Researcher: The target is a bacterial Immunity 22 family protein: MAMEVSHIWIGVFASSAFEDYFMEHYGDDEAPINRFAEEQGEVFYDHDWIEISYLDDSEASDIRSFVAEHSYSENYLDAVCERAVALRVDRINVFVIADKNEFDNPRSVTGTNYRLEYLGEFNCFT

The starting antibody Fv, numbered sequentially along each chain, is: VH: EVQLVESGGGLMRPGGSLKLSCAASGFTFSNYYMSWVRQTPEKRLEWVAYISWFGKDIYYADTEKGRFTISRDNAKNTLYLQLSSLKIEDTAMYYCVREGFDRKGRKYWGQGTSVTVSS VL: DIKMTQSPSSMYASLGERVTFTCKASQDIKGMLSWFQQRPGKSPKTLIYRASRLADGVPSRFSGSGSGQDYSLTISSLEYEDMGVYFCLQKFKLPKTFGGGTKLELK

Here is the predicted structure of the unmutated complex.
Amino acid sequence: MAMEVSHIWIGVFASSAFEDYFMEHYGDDEAPINRFAEEQGEVFYDHDWIEISYLDDSEASDIRSFVAEHSYSENYLDAVCERAVALRVDRINVFVIADKNEFDNPRSVTGTNYRLEYLGEFNCFT
Amino acid sequence: EVQLVESGGGLMRPGGSLKLSCAASGFTFSNYYMSWVRQTPEKRLEWVAYISWFGKDIYYADTEKGRFTISRDNAKNTLYLQLSSLKIEDTAMYYCVREGFDRKGRKYWGQGTSVTVSS
Amino acid sequence: DIKMTQSPSSMYASLGERVTFTCKASQDIKGMLSWFQQRPGKSPKTLIYRASRLADGVPSRFSGSGSGQDYSLTISSLEYEDMGVYFCLQKFKLPKTFGGGTKLELK
């Protein structure tokens, strides 16, 4: 049995914002990156270490049912729901889980048509 | 269970056209970039193209522009590859691939559909 | 396009033997490399991603290492089920490109 540590974010994104925020861009001499990674203070984005889910804002479900669909959710579901209540986040349409080592200084961010809340580190037992 | 099932392959002559399909199930199809990878008779793997969640971002590996077209229909959970102006070197097994890994490190490939181009 | 060169193109090895395959990129790919195994008659299966991370369900006898342009895959003690072809893939730049493969056969 192995333990991995994951970062988790939850968010509410307008449909016009989701793809632009998370879409990968390749440069001539630089590793791929997206706006998400940039706002988290990183210089590249590797989707192989990250799981992202999106629902259209008009179809947003409650947090528990949305989060339950993700890898290792049995390890963090209750804790995520607790932290969301503490942050007064009652509906989400974006969920992000990433390997701890992909982000040094993860953070919450807010823009005109999106809100992404960093919930902290969670143990995931493999 | 995640499943990717390719179809539409066959025997073709040079210059012909063929449309490949990949039926996806067991996951939320619109949450993933999808790609096509082919394997030649010499067993070399070649990445062909990808398409983003809603088709806003598309990339083709080969400089043979306009011969292949990738598309998706999220309502039908189906990925497509239109092959046109086929050449003998397009002979390959064509795989549908879900881009990215989940947090358990799982990446999914279909079983493939065979395309043979010969005169 | 980034060229990926695998060595050797084929090899024979005995059960229990330690084997190592190499993959060289034509430029620095910043560790953005995956290894795949293709058993006879099957589609490829991920073994290693991000150069050194084992995919779920992959036995611990597999390991990956390397950086920059030079990468390797090691099987510490070969088992019968390890026969097949091994591919590397870079994802640092588009188009994504595979190595030519290494065929592993039982001696």
């Amino acid at each position: 049995m192995a333990m991995e540590v994951s970062h988790i974010w939850i968010g509410v994104f307008a449909s016009s914002a989701f793809e632009d925020y998370f879409m990968e861009h390749y440069g001539d001499d630089e590793a791929p990156i997206n706006r998400f990674a940039e706002e988290q203070g990183e210089v590249f984005y590797d989707h192989d270490w990250i799981e992202i889910s999106y629902l259209d804002d008009s179809e947003a479900s409650d947090i528990r049912s949305f989060v339950a669909e993700h890898s290792y959710s049995e390890n963090y579901l209750d804790a995520v729901c607790e932290r969301a209540v503490a942050l007064r986040v009652d509906r989400i349409n974006v969920f992000v889980i990433a390997d701890k080592n992909e982000f040094d200084n993860p953070r919450s961010v807010t823009g005109t048509n999106y809100r992404l809340e960093y919930l902290g580190e969670f143990n995931c037992f493999t | 269970e995640v499943q990717l099932v390719e179809s539409g392959g066959g025997l073709m002559r040079p210059g012909g056209s063929l449309k490949l399909s990949c039926a996806a199930s067991g996951f939320t199809f619109s949450n993933y970039y999808m790609s096509w990878v082919r394997q030649t008779p010499e067993k070399r793997l070649e990445w062909v193209a990808y398409i983003s969640w809603f088709g806003k971002d598309i990339y083709y590996a080969d400089t043979e522009k306009g011969r292949f077209t990738i598309s998706r229909d999220n309502a039908k959970n189906t990925l497509y590859l239109q092959l046109s102006s086929l050449k003998i070197e397009d002979t390959a097994m064509y795989y549908c691939v879900r881009e990215g890994f989940d947090r358990k490190g799982r990446k999914y490939w279909g079983q493939g559909t065979s395309v043979t181009v010969s005169s | 396009d980034i060229k990926m060169t695998q060595s050797p193109s084929s090899m024979y090895a005995s059960l229990g033997e330690r084997v190592t395959f190499t993959c060289k990129a034509s430029q620095d790919i910043k560790g953005m490399l995956s290894w795949f195994q293709q058993r006879p008659g099957k589609s490829p299966k991920t073994l290693i991603y991000r150069a050194s991370r084992l995919a779920d369900g992959v036995p611990s006898r597999f390991s990956g290492s390397g950086s920059g342009q030079d990468y390797s895959l090691t099987i510490s003690s070969l088992e019968y089920e390890d026969m097949g072809v091994y591919f590397c893939l870079q994802k640092f730049k588009l188009p994504k490109t595979f190595g030519g493969g290494t065929k592993l056969e039982l001696k």

Modeller: All structures and outcomes here are computed predictions, and none is confirmed by experiment.

Researcher: What does heavy-chain F101M do?

Modeller: Phe101, in CDR-H3, rests against target Asp48. The swap leaves predicted binding essentially unchanged. Methionine keeps that contact, so the ring seems dispensable here. The starting design remains the template for further swaps.

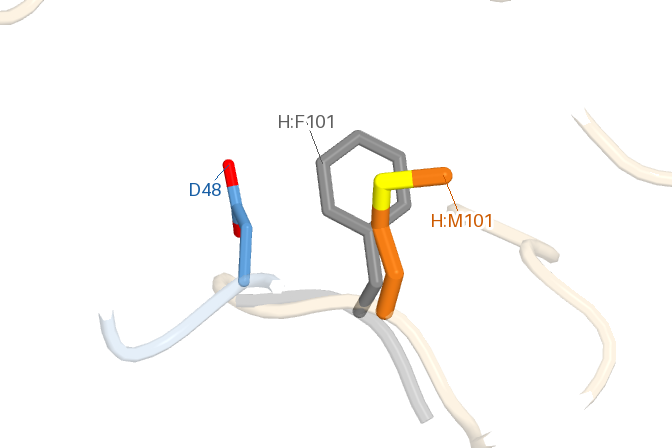
Heavy-chain F101M beside target Asp48, with the old side chain gray, the new one orange and target residues blue. In every panel, a dashed line is a polar contact in that particular model; the text goes by what most predictions agree on, which may be fewer bonds.

Researcher: And light-chain R53Y?

Modeller: Arg53, in CDR-L2, forms salt bridges with target Glu4 and Asp99 and touches Trp49. This variant comes out behind in the prediction. Tyrosine still meets Trp49 but loses both bridges, suggesting the positive charge matters.

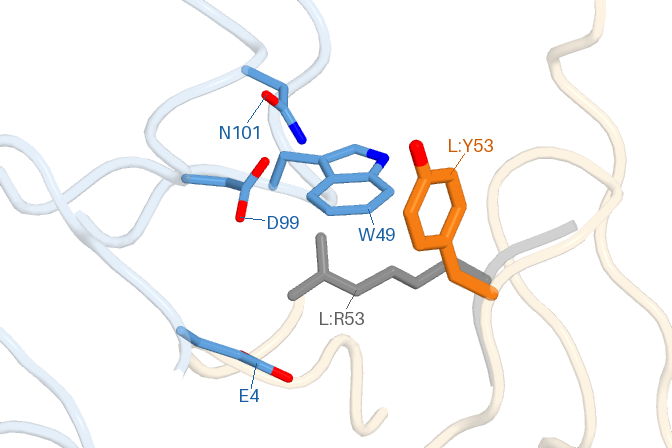
Light-chain R53Y with target Glu4, Trp49 and Asp99.

Researcher: What about heavy-chain S52E?

Modeller: Ser52, in CDR-H2, hydrogen-bonds to target Glu19. Glutamate is predicted to impair binding. It touches target Met23 instead, and heavy-chain Lys56 loses its bridge to target Asp20. Another acid probably suits this acidic patch poorly.

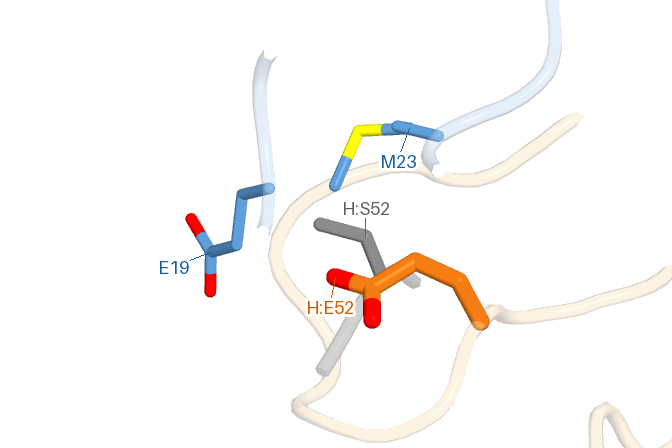
Heavy-chain S52E with target Glu19 and Met23.

Researcher: Suppose heavy-chain S52N joins light-chain L94I and K96Q?

Modeller: Ser52 bonds to target Glu19; in CDR-L3, Leu94 contacts target Tyr26, while Lys96 grazes Tyr26 and His47. The combination comes out far behind in the prediction. No reliable binding arrangement emerges, so contacts cannot explain the loss.

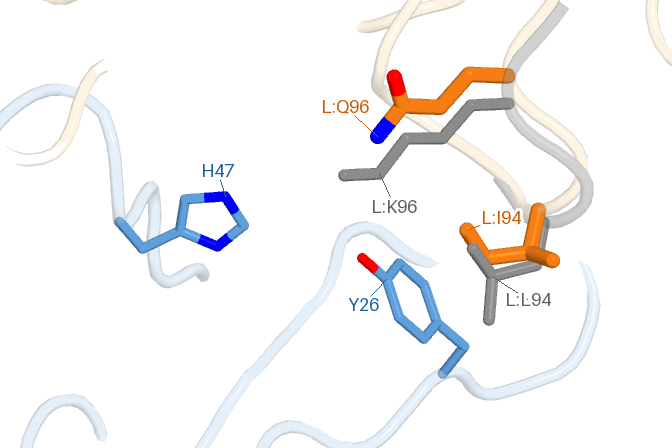
Light-chain L94I and K96Q with target Tyr26 and His47.

Researcher: How do heavy-chain F54M, G55S and K107Y fare?

Modeller: Phe54 lies against target Glu19 and Tyr54; Gly55 and CDR-H3's Lys107 have no consistent target partner. Together the swaps are predicted to improve binding, and this becomes the template. Met54 keeps both contacts, adding target Phe18 and a backbone hydrogen bond to Glu19, which Ser55 only brushes. Tyr107 leans on target Asp48 and hydrogen-bonds to it. Either loop could supply the gain.

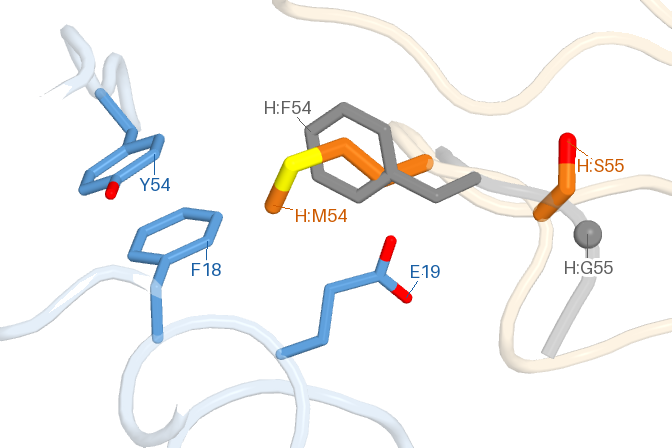
Heavy-chain F54M and G55S with target Phe18, Glu19 and Tyr54.

Researcher: What happens with heavy-chain G105D?

Modeller: Gly105, in CDR-H3, shares a backbone-to-backbone hydrogen bond with target Asp48. The swap is predicted to impair binding severely. Asp105 makes no lasting target contact; its added bulk and a charge repelling Asp48 plausibly prevent the close approach.

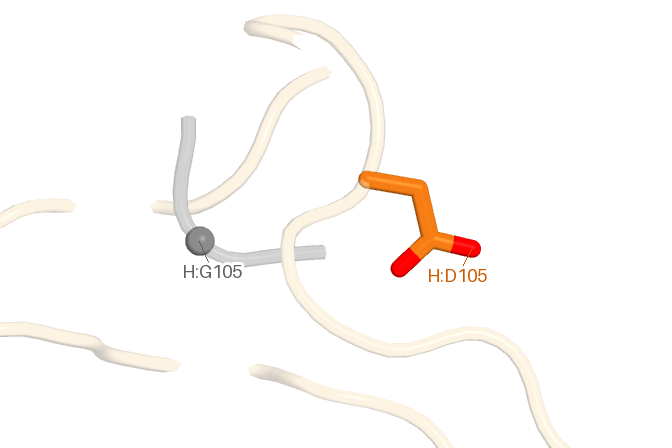
Heavy-chain G105D, with the old binder laid onto the new pose and no target residue close enough to draw.

Researcher: And heavy-chain K56S with D57Y?

Modeller: In CDR-H2, Lys56 contacts target Glu19, while Asp57 skims Glu19, Met23 and Glu24. In the prediction, this pair comes out far behind. Losing a positive charge near acids might contribute, but the modelled complex is too uncertain to show why.

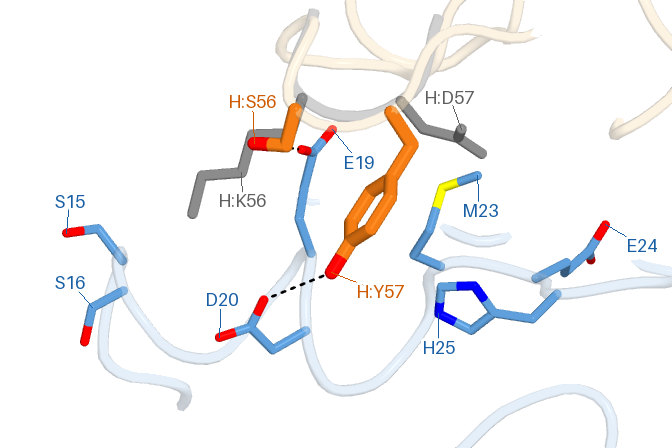
Heavy-chain K56S and D57Y with target Glu19, Asp20, Met23 and Glu24.

Researcher: What of heavy-chain G100S and F101L?

Modeller: Gly100 lightly touches target His47, Asp48 and Ile50, and Phe101 now rests on His47. The variant is predicted to impair binding greatly. Leu101 keeps His47, but Ser100 presses against Asp48, which loses its packing with heavy-chain Tyr107 and lies near heavy-chain Glu99. Crowding and repulsion are possible causes, though neither swap is isolated.

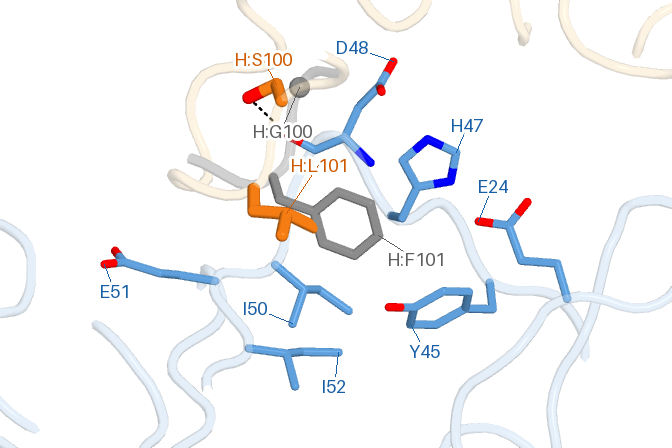
Heavy-chain G100S and F101L with target His47, Asp48 and Ile50.

Researcher: What does heavy-chain F101M do on the current template?

Modeller: Here Phe101 contacts target His47 rather than Asp48. Methionine comes out ahead in the prediction and joins the template. It retains His47, while heavy-chain Arg103 gains hydrogen bonds to the target backbone at Val5 and Ile50, and heavy-chain Asn31 gains one at Tyr54. Its flexibility may let the loop settle, but the earlier neutral result suggests this depends on the surrounding residues.

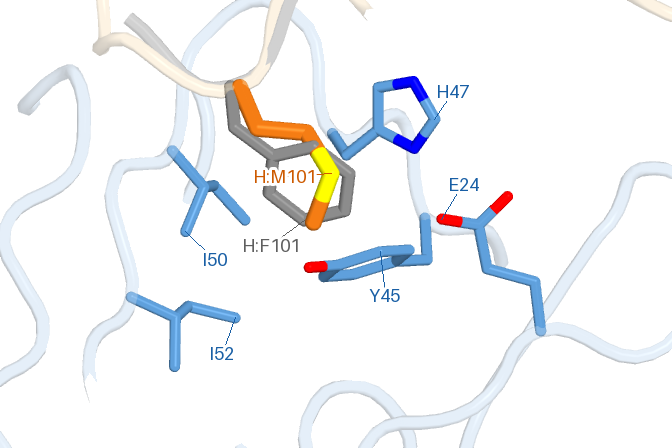
Heavy-chain F101M with target Tyr45, His47 and Ile50.

Researcher: How about heavy-chain M54F with D57E?

Modeller: Met54 touches target Glu19 and Tyr54, and Asp57 grazes Glu19, Met23 and Glu24. These swaps are predicted to impair binding. Phe54 preserves methionine's contacts and Glu57 bonds to the backbone of target Glu24, so local contacts offer little explanation. Distant losses, including light-chain Arg53's bridge to target Glu102, may matter.

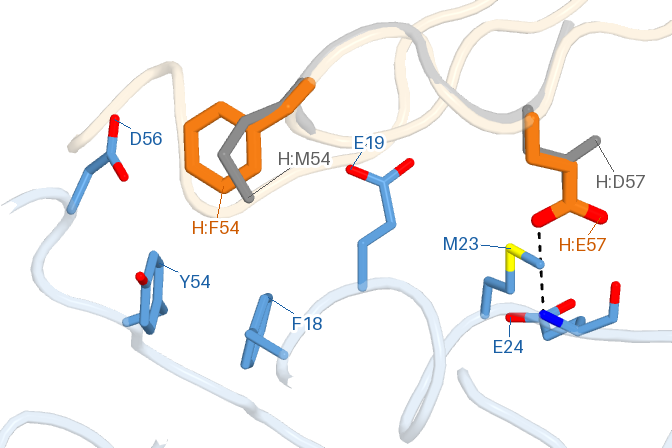
Heavy-chain M54F and D57E with target Phe18, Glu19, Glu24 and Tyr54.

Researcher: And heavy-chain R103M with G105L?

Modeller: Arg103 bridges target Glu4 and Asp99 and hydrogen-bonds to Val5, Ser6 and Ile50; Gly105 bonds to the backbone of target Asp48. The variant comes out far behind in the prediction. Met103 touches target Ser71 and Ile97 and bonds through its backbone to Glu51, while Leu105 finds no stable partner. Losing the polar network probably hurts, though replacing the glycine could be costly by itself.

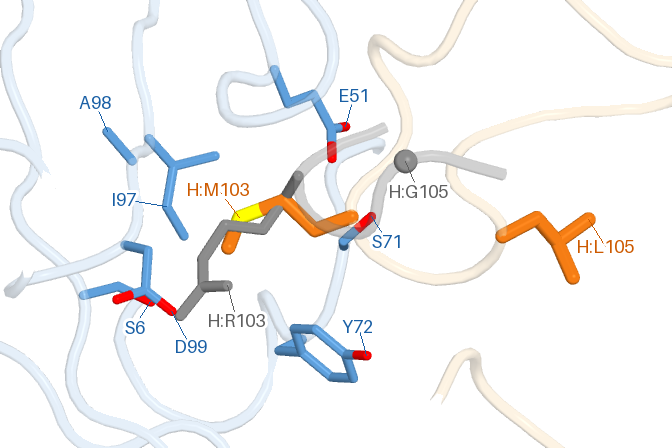
Heavy-chain R103M and G105L with target Ser6, Glu51, Ser71, Ile97 and Asp99.

Researcher: What follows from heavy-chain K56S, M101F and Y107K?

Modeller: Lys56 meets target Glu19, Met101 meets His47, and Tyr107 now only brushes His47 and Asp48. The trio is predicted to impair binding sharply. Ser56 hydrogen-bonds to Glu19, Phe101 shifts to Asp48, and Lys107 forms a salt bridge there. However, heavy-chain Arg103 loses its bonds to the target backbone, so a rearranged loop may outweigh the new contacts.

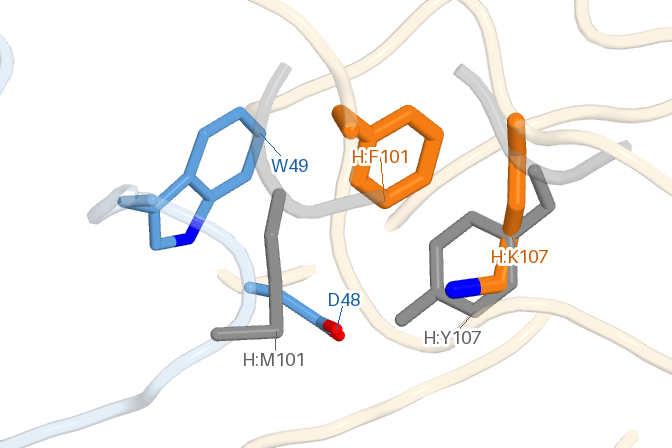
Heavy-chain M101F and Y107K with target Asp48 and Trp49, the old binder laid onto the new pose.

Researcher: What about heavy-chain Y33H plus light-chain M32I?

Modeller: Tyr33, in CDR-H1, skims target Met23 and Glu24; Met32, in CDR-L1, lies across target Pro32, Phe44 and Asp46. This pair comes out behind in the prediction by a wide margin. His33 bonds to Glu24 and touches target His47, but Ile32 retains only Phe44, and heavy-chain Ser52 and Trp53 lose contacts with target Glu19. Isoleucine's shorter reach or a shifted CDR-H2 could be responsible.

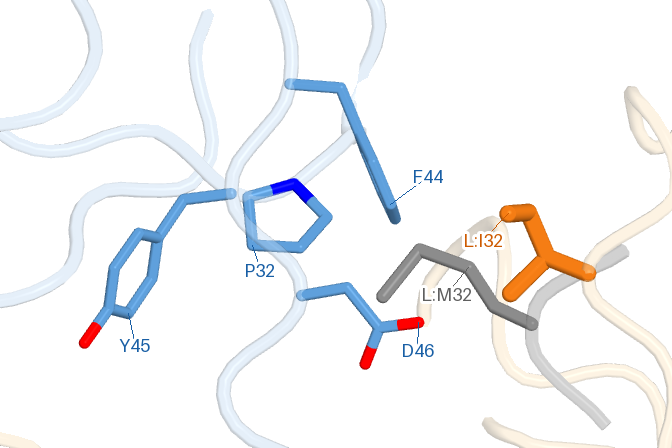
Light-chain M32I with target Pro32, Phe44 and Asp46.

Researcher: And light-chain Y49I with A55T?

Modeller: Framework Tyr49 has only glancing contact with target Asp48 and Asp99, and CDR-L2's Ala55 has no regular target partner. The pair is predicted to improve binding and enters the template. Ile49 settles against target Trp49, light-chain Arg50 gains a bridge to target Asp46, and Thr55 stays unengaged. A compact hydrophobic side chain may fit the tryptophan better, although an indirect contribution from Thr55 remains possible.

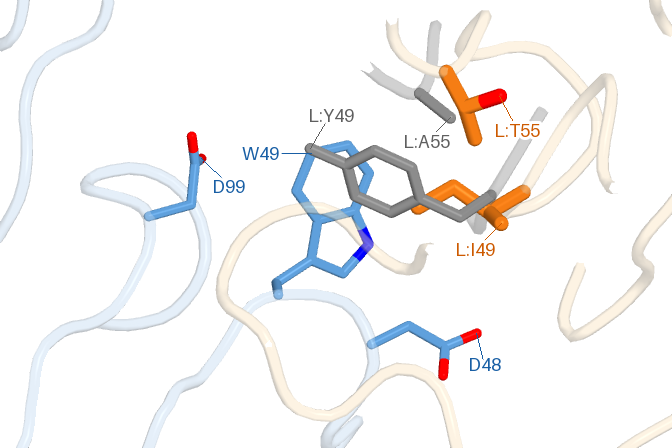
Light-chain Y49I and A55T with target Asp48, Trp49 and Asp99.

Researcher: Which design is best overall?

Modeller: That variant, which comes out far ahead of the start in the prediction. It carries heavy-chain F54M, G55S, F101M and K107Y with light-chain Y49I and A55T: VH: EVQLVESGGGLMRPGGSLKLSCAASGFTFSNYYMSWVRQTPEKRLEWVAYISWMSKDIYYADTEKGRFTISRDNAKNTLYLQLSSLKIEDTAMYYCVREGMDRKGRYYWGQGTSVTVSS VL: DIKMTQSPSSMYASLGERVTFTCKASQDIKGMLSWFQQRPGKSPKTLIIRASRLTDGVPSRFSGSGSGQDYSLTISSLEYEDMGVYFCLQKFKLPKTFGGGTKLELK

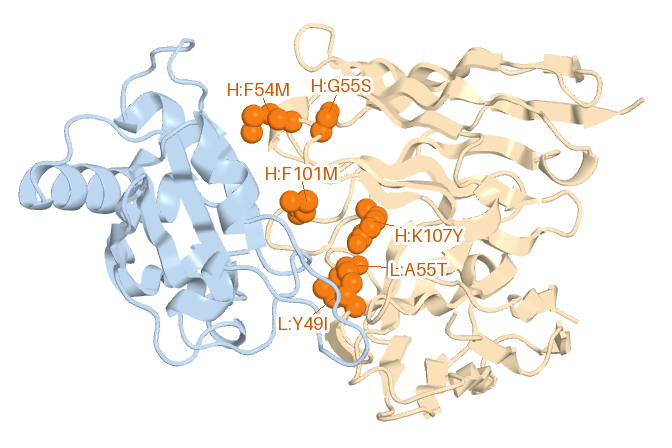
The final complex, with the target pale blue, the binder pale orange and side chains differing from the start as orange spheres.

Researcher: What does this target want from a binder?

Modeller: The predictions favor positive charges facing its acids: heavy-chain Arg103 and light-chain Arg53 near target Asp99, light-chain Arg50 near Asp46, and heavy-chain Lys56 near Asp20. They also favor hydrophobic contact, with heavy-chain Trp53 and Met54 around target Phe18, heavy-chain Met101 at His47, light-chain Met32 at Phe44 and light-chain Ile49 at Trp49.

Charge is not the whole answer: target Glu19 appears to suit a small hydrogen-bonding side chain, heavy-chain Ser52, and target Asp48 suits neutral heavy-chain Gly105 and Tyr107. The predictions argue against acids at heavy-chain 52 or 105, against losing light-chain Arg53's charge and, less certainly, against enlarging the CDR-H3 glycines. Preferences drawn from combined swaps or from contacts alone remain tentative.